The target is a cupin from Bacillaceae.

Target sequence: MKFFRFEKEVGFPIKQFDSKEAHYIKVWRSKQENNVGFIQIDAGGVVGYHQATVQQLFIVVQGEGWVTGTDREKISIKSGEGVMWEEGEWHESGSENGMLAIVIESESIDPSLLQEK

Starting minibinder: SYEGYTLEELIEVVKEVIEEVKEAKWVSYNISMDIGEVAVPIIEKVKEAGFDAEKLEEMLKRANNKEQNLELLYELLETAKAVAEYLRENQ

Computed backbone of the complex, before any changes:
Amino acid sequence: MKFFRFEKEVGFPIKQFDSKEAHYIKVWRSKQENNVGFIQIDAGGVVGYHQATVQQLFIVVQGEGWVTGTDREKISIKSGEGVMWEEGEWHESGSENGMLAIVIESESIDPSLLQEK
Amino acid sequence: SYEGYTLEELIEVVKEVIEEVKEAKWVSYNISMDIGEVAVPIIEKVKEAGFDAEKLEEMLKRANNKEQNLELLYELLETAKAVAEYLRENQ
């Protein structure tokens, strides 16, 4: 049995996309290019506007914030909710008070397994 | 972390990251962090050596897809090589 840390202090500050106060924590990567990580957005933090390079599922596990698609219209999101962006979709996320999300990047995300809001 | 690495050591890391990006079908956040981890110390050393790094900084902010990140990585490689040579010649 081995124990691990997943807080921002073991992660990487996101330097791309005009991001601020946001970290990515690596969790898992497969040979078939499936990625799992955390994004920690601190208070006032943003993961800046950019295109999804693959289907991306962004699941809020703690706190609350906002997400956008291509139109940059902010839509509120909170713990227990998630958003999926399609490959090539422009998107952005942020939080006034802080937000922790699980991020899944994969060509094989099956949205039919998920409950729409 | 690559803190404490020389430009020569960082050049070798950039070469490894270039191969990682070439092999990948798409640029994940994992790969983006690998790119940022080598890019930041190179940019800092370029600035410490007295050179303008504004182009590299803008490329890092904007690079998203595979082609854009390869362009950034090749620019980092060429700049790091040039600055390392300059520093050897001026010691």

All structures and binding outcomes here are computational predictions, not measurements.

## Mutant 1: N30S/S32K/N64Q

Can three polar contacts be exchanged? Binder Asn30, Ser32 and Asn64 hydrogen-bond to target Asn35, Gln16 and Gln51, respectively.

The mutant ranks about the same, so the starting design remains the parent sequence. All three bonds survive, which may explain the tie, although Lys32 also reaches target Phe17 and Gln64 reaches target Trp90.

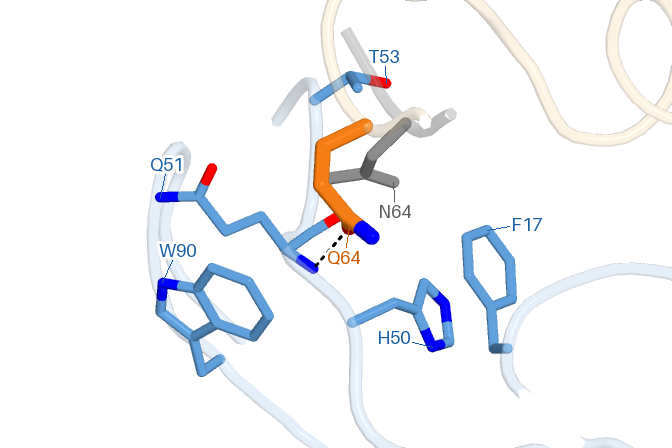
N64Q, with the old side chain gray, the new one orange, and target residues including Phe17, His50 and Trp90 blue. In every panel, a dashed line is a polar contact in that particular model; the text goes by what most predictions agree on, which may be fewer bonds.

## Mutant 2: D34A/V40I/N64Q

What if N64Q accompanies changes to binder Asp34, which forms salt bridges with target Lys26 and Arg29, and Val40, which grazes target Lys15?

This is predicted to diminish binding. Ile40 rests against target Lys15 and Gln64 adds target Trp90, but Ala34 loses both bridges, a loss that may go uncompensated in this combination.

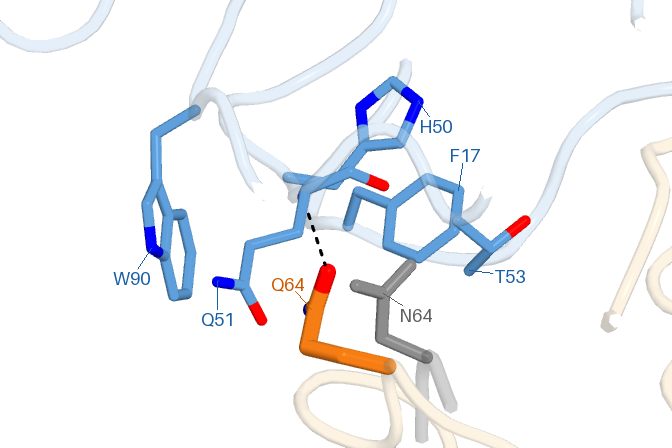
N64Q beside target Phe17, His50 and Trp90.

## Mutant 3: Y29Q/R62V/N64E

Binder Tyr29 nestles among target Tyr24, Ile39, His50 and Val103. Can glutamine replace it while Asn64 and the noncontacting Arg62 also change?

The mutant ranks far worse, with no reliable bound structure. Losing the ring is a plausible cause, though the changes cannot be separated.

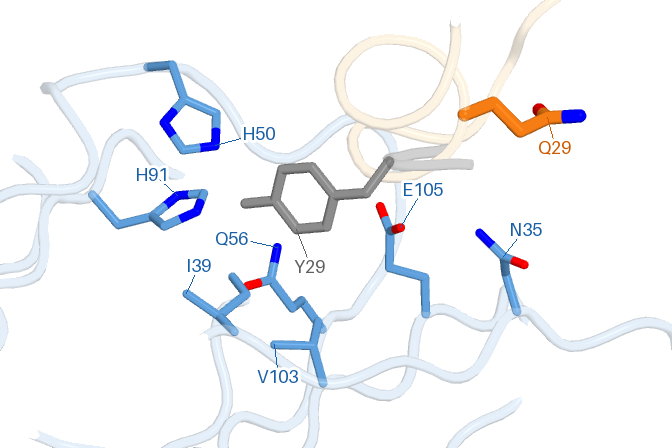
Y29Q among target Ile39, His50 and Val103.

## Mutant 4: K25E/W26S/S28T

How does the binder's loop respond to change? Lys25 pairs with target Glu107, Trp26 spreads across target Glu33, Thr53, Val54 and their neighbors, and Ser28 touches target Asn35.

Predicted binding falls sharply, leaving the binder's placement uncertain. Glu25 might repel the nearby target glutamates, but no single change can be blamed.

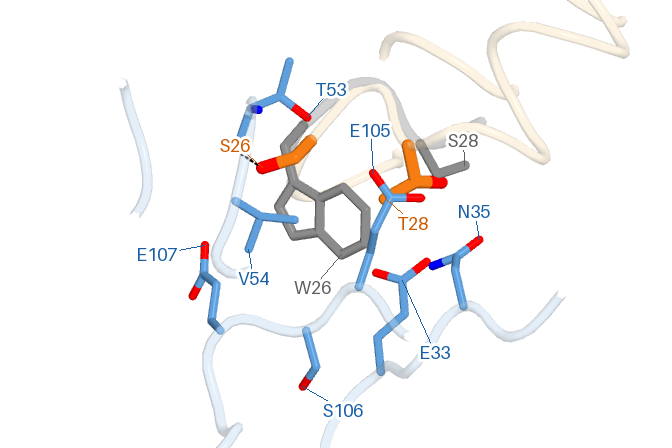
W26S/S28T near target Glu33, Asn35 and Thr53.

## Mutant 5: K25N/M33E/A63W

Binder Met33 lies against target Phe12, Ile14 and Tyr24, while Ala63 skims target Gln16 and Phe17. What happens when both change along with Lys25?

The trio is predicted to destabilize the complex greatly. No dependable structure emerges, but glutamate probably suits methionine's greasy patch poorly.

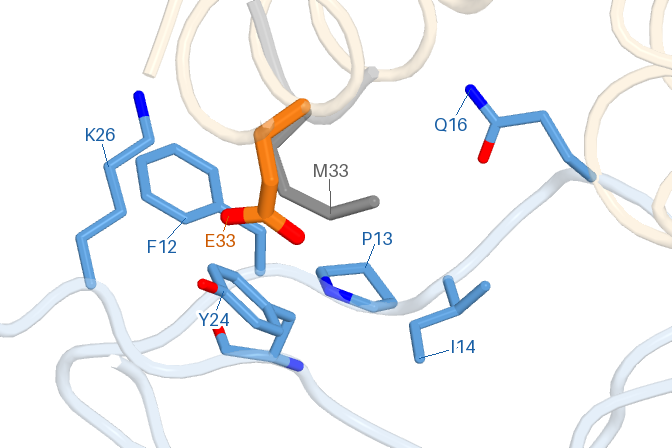
M33E, overlaid on the parent's pose, near target Phe12, Ile14 and Tyr24.

## Mutant 6: Y29H/N30Y/V40D/K61L

Could histidine fill binder Tyr29's pocket? Asn30 and Val40 change too, as does Lys61, whose backbone bonds to that of target Phe17.

This mutant ranks worse. The binder shifts, His29 holds only target Glu105, and the other new residues make no lasting contact. A smaller, more polar ring may fill the pocket less well.

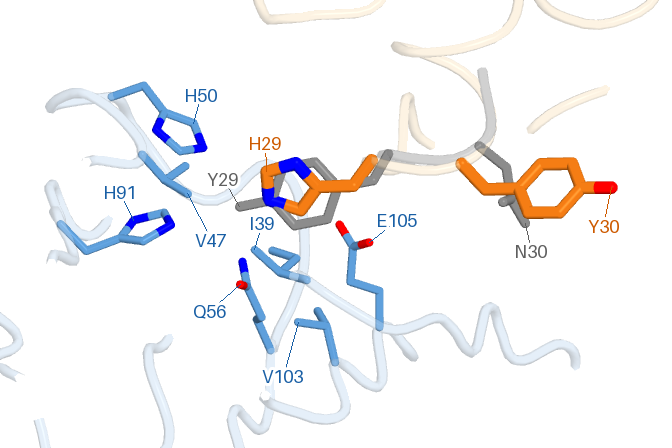
Y29H/N30Y with target Ile39, His50 and Glu105.

## Mutant 7: M33V/K61V/A63W

Is valine enough where binder Met33 meets target Phe12 and Ile14, if Lys61 and Ala63 also change near target Phe17?

Binding is predicted to diminish. The binder moves, and none of the new residues engages the target steadily. Valine is hydrophobic but perhaps lacks methionine's reach.

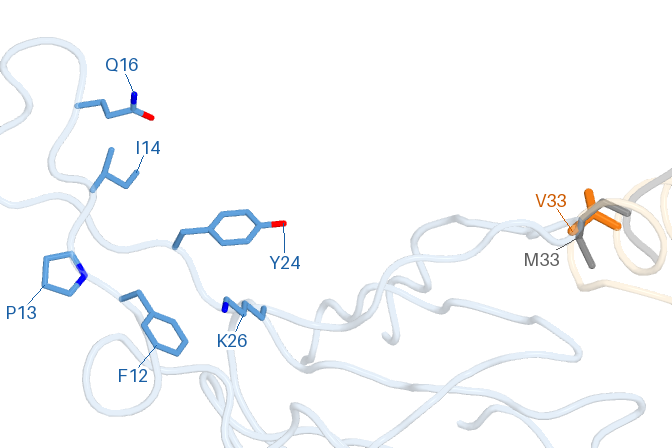
M33V near target Phe12, Ile14 and Tyr24.

## Mutant 8: K25H/Y29I/N30W/K61Y

Binder Asn30 sits against target Lys26, Arg29 and Asn35. What if it becomes tryptophan, the pocket's Tyr29 becomes isoleucine, and Lys25 and Lys61 change too?

The result ranks far worse and cannot be placed reliably. Removing the pocket's ring while adding bulk next door could spoil the fit.

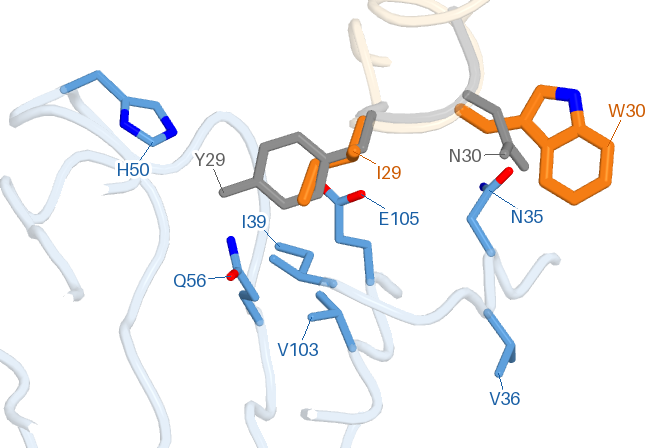
Y29I/N30W near target Asn35, Ile39 and His50.

## Mutant 9: A24R/S32Q/K61M

Binder Ser32 and Lys61 hold target Gln16 and Phe17 through backbone bonds, and Ala24 has no regular partner. Do their side chains matter?

Predicted binding is essentially unchanged, and the parent sequence stays. Arg24 bonds to target Ser30's backbone, Gln32 leans on target Gln16 and Phe17, and Met61 touches target Asp18. Both original backbone bonds persist, which probably explains the tolerance.

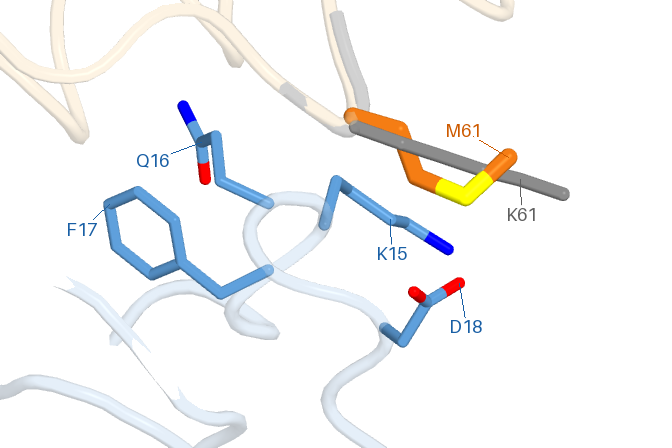
K61M beside target Phe17 and Asp18.

## Mutant 10: W26A/K61G/R62K

What comes of trimming binder Trp26, which covers target Thr53 and Val54, and Lys61, beside target Phe17, while swapping Arg62 for lysine?

Together they are predicted to destabilize the complex severely, and no trustworthy pose results. Lost loop contacts may contribute, as may glycine loosening the binder's third helix.

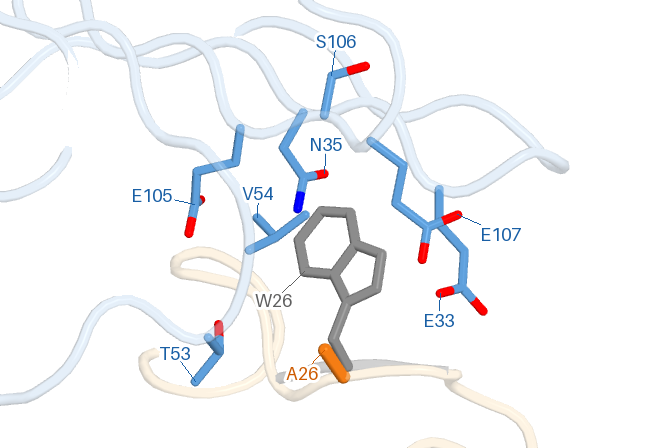
W26A, overlaid on the parent's pose, near target Glu33, Thr53 and Val54.

## Mutant 11: S32M/D34H/E58K/N64H

Can the binder trade Asp34's salt bridges and the residues bonding to target Gln16 and Gln51, Ser32 and Asn64, while the noncontacting Glu58 reverses charge?

The mutant ranks worse. His64 keeps the bond to target Gln51, but the binder shifts and Met32 and His34 lose their partners, which may account for the decline.

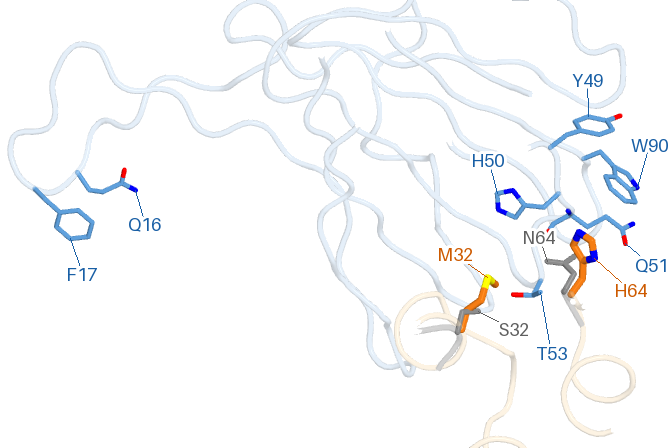
N64H/S32M with target Gln16, His50, Gln51 and Trp90.

## Mutant 12: K25R/Y29K/A63I

Would lysine serve where binder Tyr29 meets target Ile39 and Val103, with Lys25 and Ala63 also replaced at the interface's edges?

Predicted binding drops steeply, with no convincing pose. Burying a charge in the ring's largely hydrophobic pocket is a likely cost.

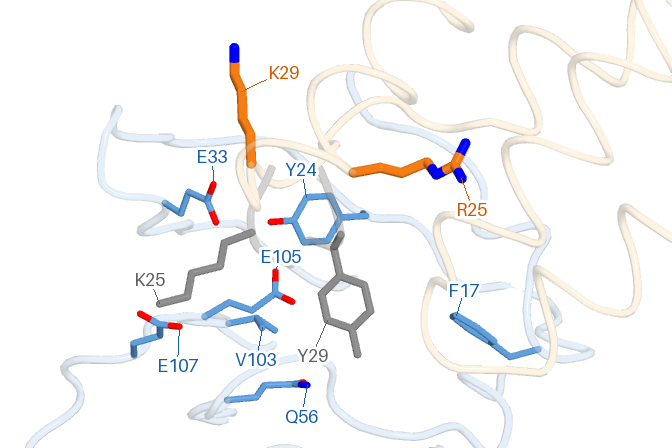
Y29K/K25R, overlaid on the parent's pose, near target Tyr24, Val103 and Glu107.

## Mutant 13: Y29V/N30Q/M33W/D34Q

What if the binder's second helix is resurfaced, from Tyr29 in the pocket to Asn30, Met33 and Asp34 around target Lys26?

It ranks worse. In the shifted complex, Val29 keeps only target Glu105, Gln30 brushes target Asn35, and Trp33 and Gln34 disengage. This helix face appears to set the binder's position.

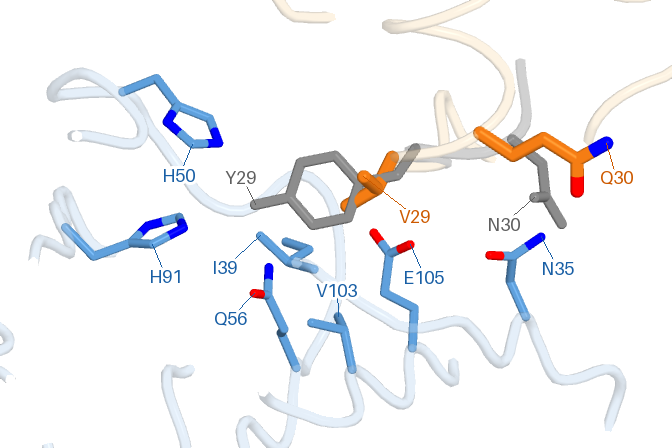
Y29V/N30Q near target Asn35, His50 and Glu105.

## Mutant 14: S1N/W26S/I31L

Binder Trp26 covers a broad patch including target Glu33, Thr53 and Glu107. How does serine fare there alongside changes to Ser1, which has no steady partner, and Ile31, which grazes target Arg29?

This combination is predicted to boost binding greatly and becomes the parent sequence. Ser26 touches only target Thr53, while Asn1 and Leu31 add no contacts. Nearby, binder Lys25, Ser28 and Asn30 gain interactions with target Glu33, Glu105 and Arg29, respectively.

A smaller residue may let the loop settle differently, though W26S is not tested alone. Its presence in mutant 4 suggests that the accompanying changes matter.

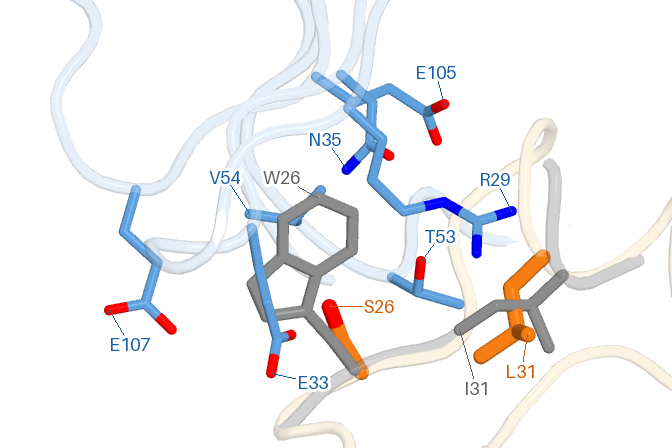
W26S/I31L near target Arg29, Glu33 and Thr53.

## Mutant 15: K25R/N30R/G36N

Binder Lys25 now contacts target Glu33, Asn30 bonds to target Arg29, and Gly36 skims target Phe12. Is there room for larger residues?

The mutant ranks far worse than the new parent sequence, and its pose is unresolved. Arg30 could be crowded and repelled by target Lys26 and Arg29.

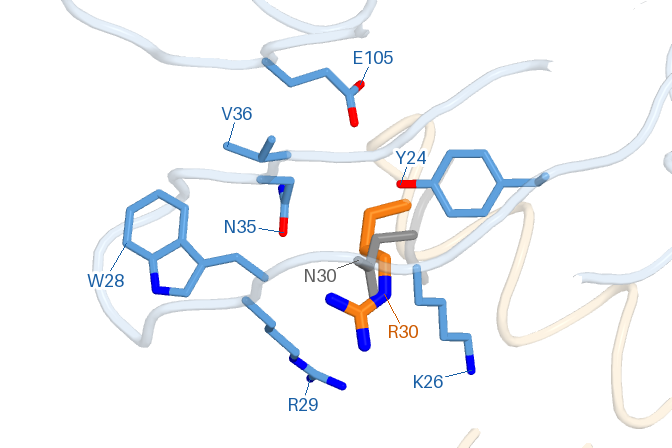
N30R among target Lys26, Arg29 and Asn35.

## Mutant 16: N30D/S32M/N64Q

Would an acid suit binder Asn30's place beside target Lys26 and Arg29, as Ser32 and Asn64 change near target Gln16 and Gln51?

The changes are predicted to diminish binding sharply. Without a reliable structure the cause is unclear, but nearby opposite charges do not guarantee a gain.

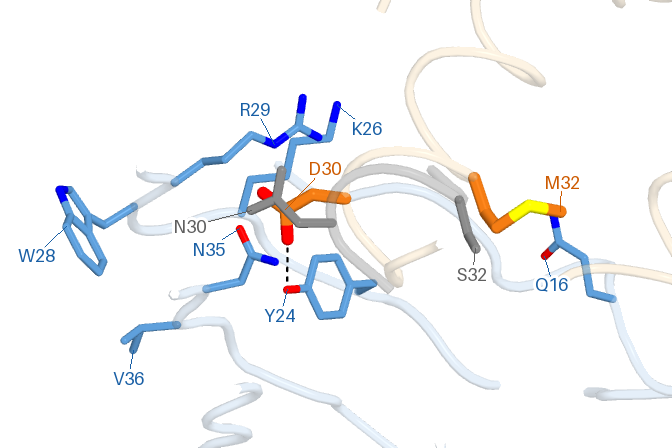
N30D/S32M near target Gln16, Lys26 and Arg29.

## Mutant 17: S28K/K61E/A63W/N64Q

Binder Ser28 now touches target Glu105. What if it becomes lysine while Lys61, Ala63 and Asn64 change around target Phe17?

The complex is predicted to be far less stable, with no clear binding arrangement. Added bulk, or Glu61 approaching target Asp18, might be responsible.

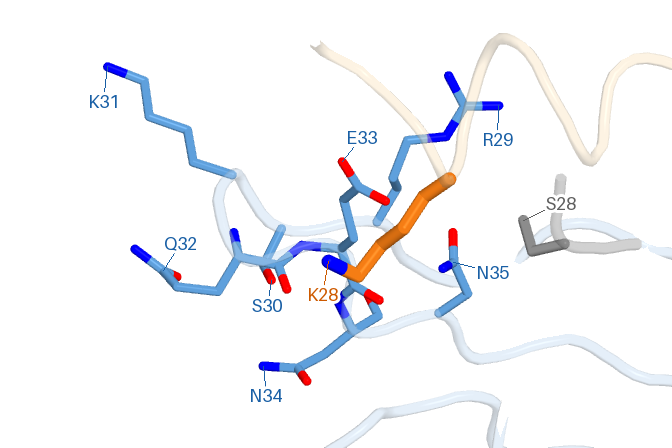
S28K, overlaid on the parent's pose, near target Arg29, Glu33 and Asn35.

## Mutant 18: I11A/Y29F/N30A

Does the binder need Tyr29's hydrogen bonds to target His50 and His91, or Asn30's to target Arg29? Ile11, outside the interface, changes too.

The ranking hardly moves, and the changes are not kept. Phe29 fills the pocket, reaching target Phe17 and Val47, and Ala30's backbone bonds to target Glu105. The ring seems to matter more than its hydroxyl.

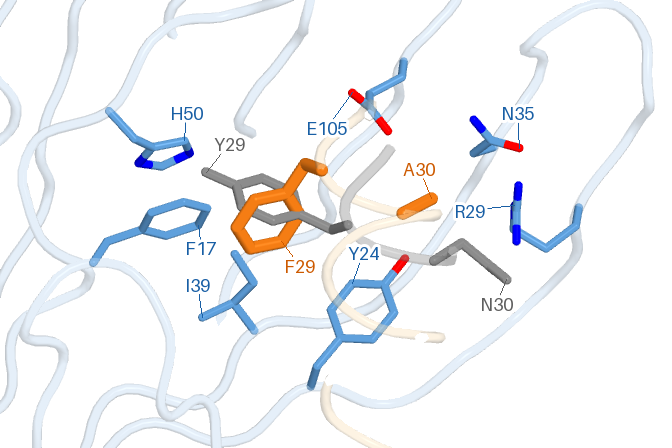
Y29F/N30A among target Phe17, Tyr24, His50 and Glu105.

## Mutant 19: Y29F/N30G/D34A/N64Q

What if Y29F in the pocket comes with trimming binder Asn30 and Asp34, both against target Lys26 and Arg29, and lengthening Asn64, bonded to target Gln51?

This is predicted to stabilize the complex greatly, and all four changes are kept. Phe29 occupies the pocket, Gly30's backbone bonds to target Glu105, and Gln64 bonds to target Tyr49's backbone. Ala34 only brushes target Arg29, while binder Glu37 picks up target Lys26.

Glycine may let the helix seat more closely, but its contribution is not isolated. D34A/N64Q also appears in the lower-ranking mutant 2, so context probably matters.

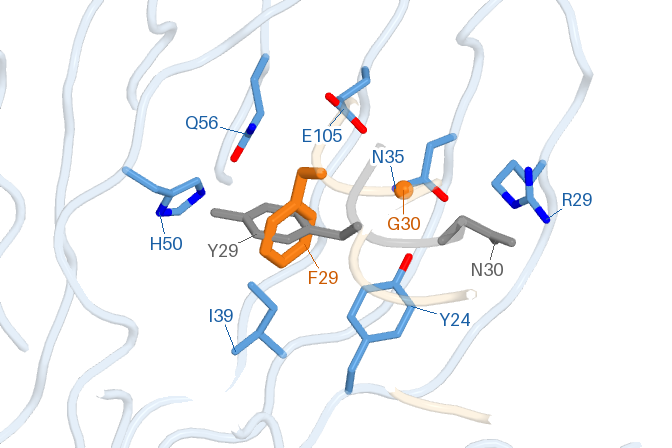
Y29F/N30G among target Tyr24, Ile39, His50 and Glu105.

## What this target wants

Mutant 19 is the best design overall, ranking far better than the start and carrying S1N/W26S/Y29F/N30G/I31L/D34A/N64Q.

Final sequence: NYEGYTLEELIEVVKEVIEEVKEAKSVSFGLSMAIGEVAVPIIEKVKEAGFDAEKLEEMLKRAQNKEQNLELLYELLETAKAVAEYLRENQ

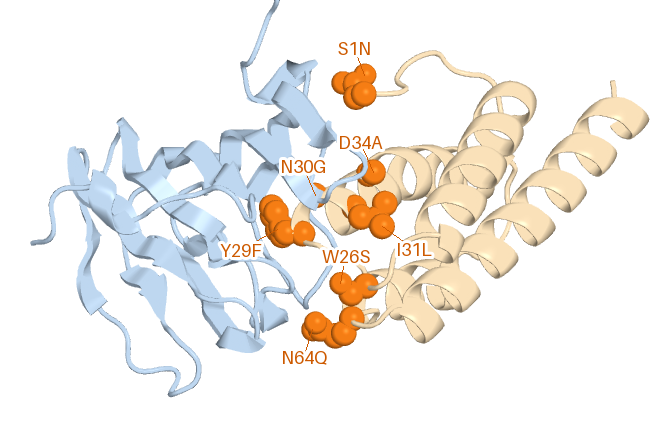
The final complex, with the target pale blue, the binder pale orange, and side chains that differ from the start as orange spheres.

The predictions favor phenylalanine or tyrosine at binder position 29, among target Tyr24, Ile39, His50 and Val103, and methionine at 33, against target Phe12 and Ile14. The best design keeps nearby residues small: Ser26 bonds to target Glu33, and Gly30 to target Glu105.

Polar contacts surround this core. Binder Glu20, Glu37 and Lys61 form salt bridges with target Arg29, Lys26 and Asp18. Binder positions 32 and 61 supply backbone bonds to target Gln16 and Phe17, and Gln64 reaches target Tyr49.

The predictions disfavor mutants that remove the six-membered ring at binder position 29, replace Met33, put bulk or charge at 30, or enlarge Ala63. These changes always come with others, so each lesson is an inference from combinations.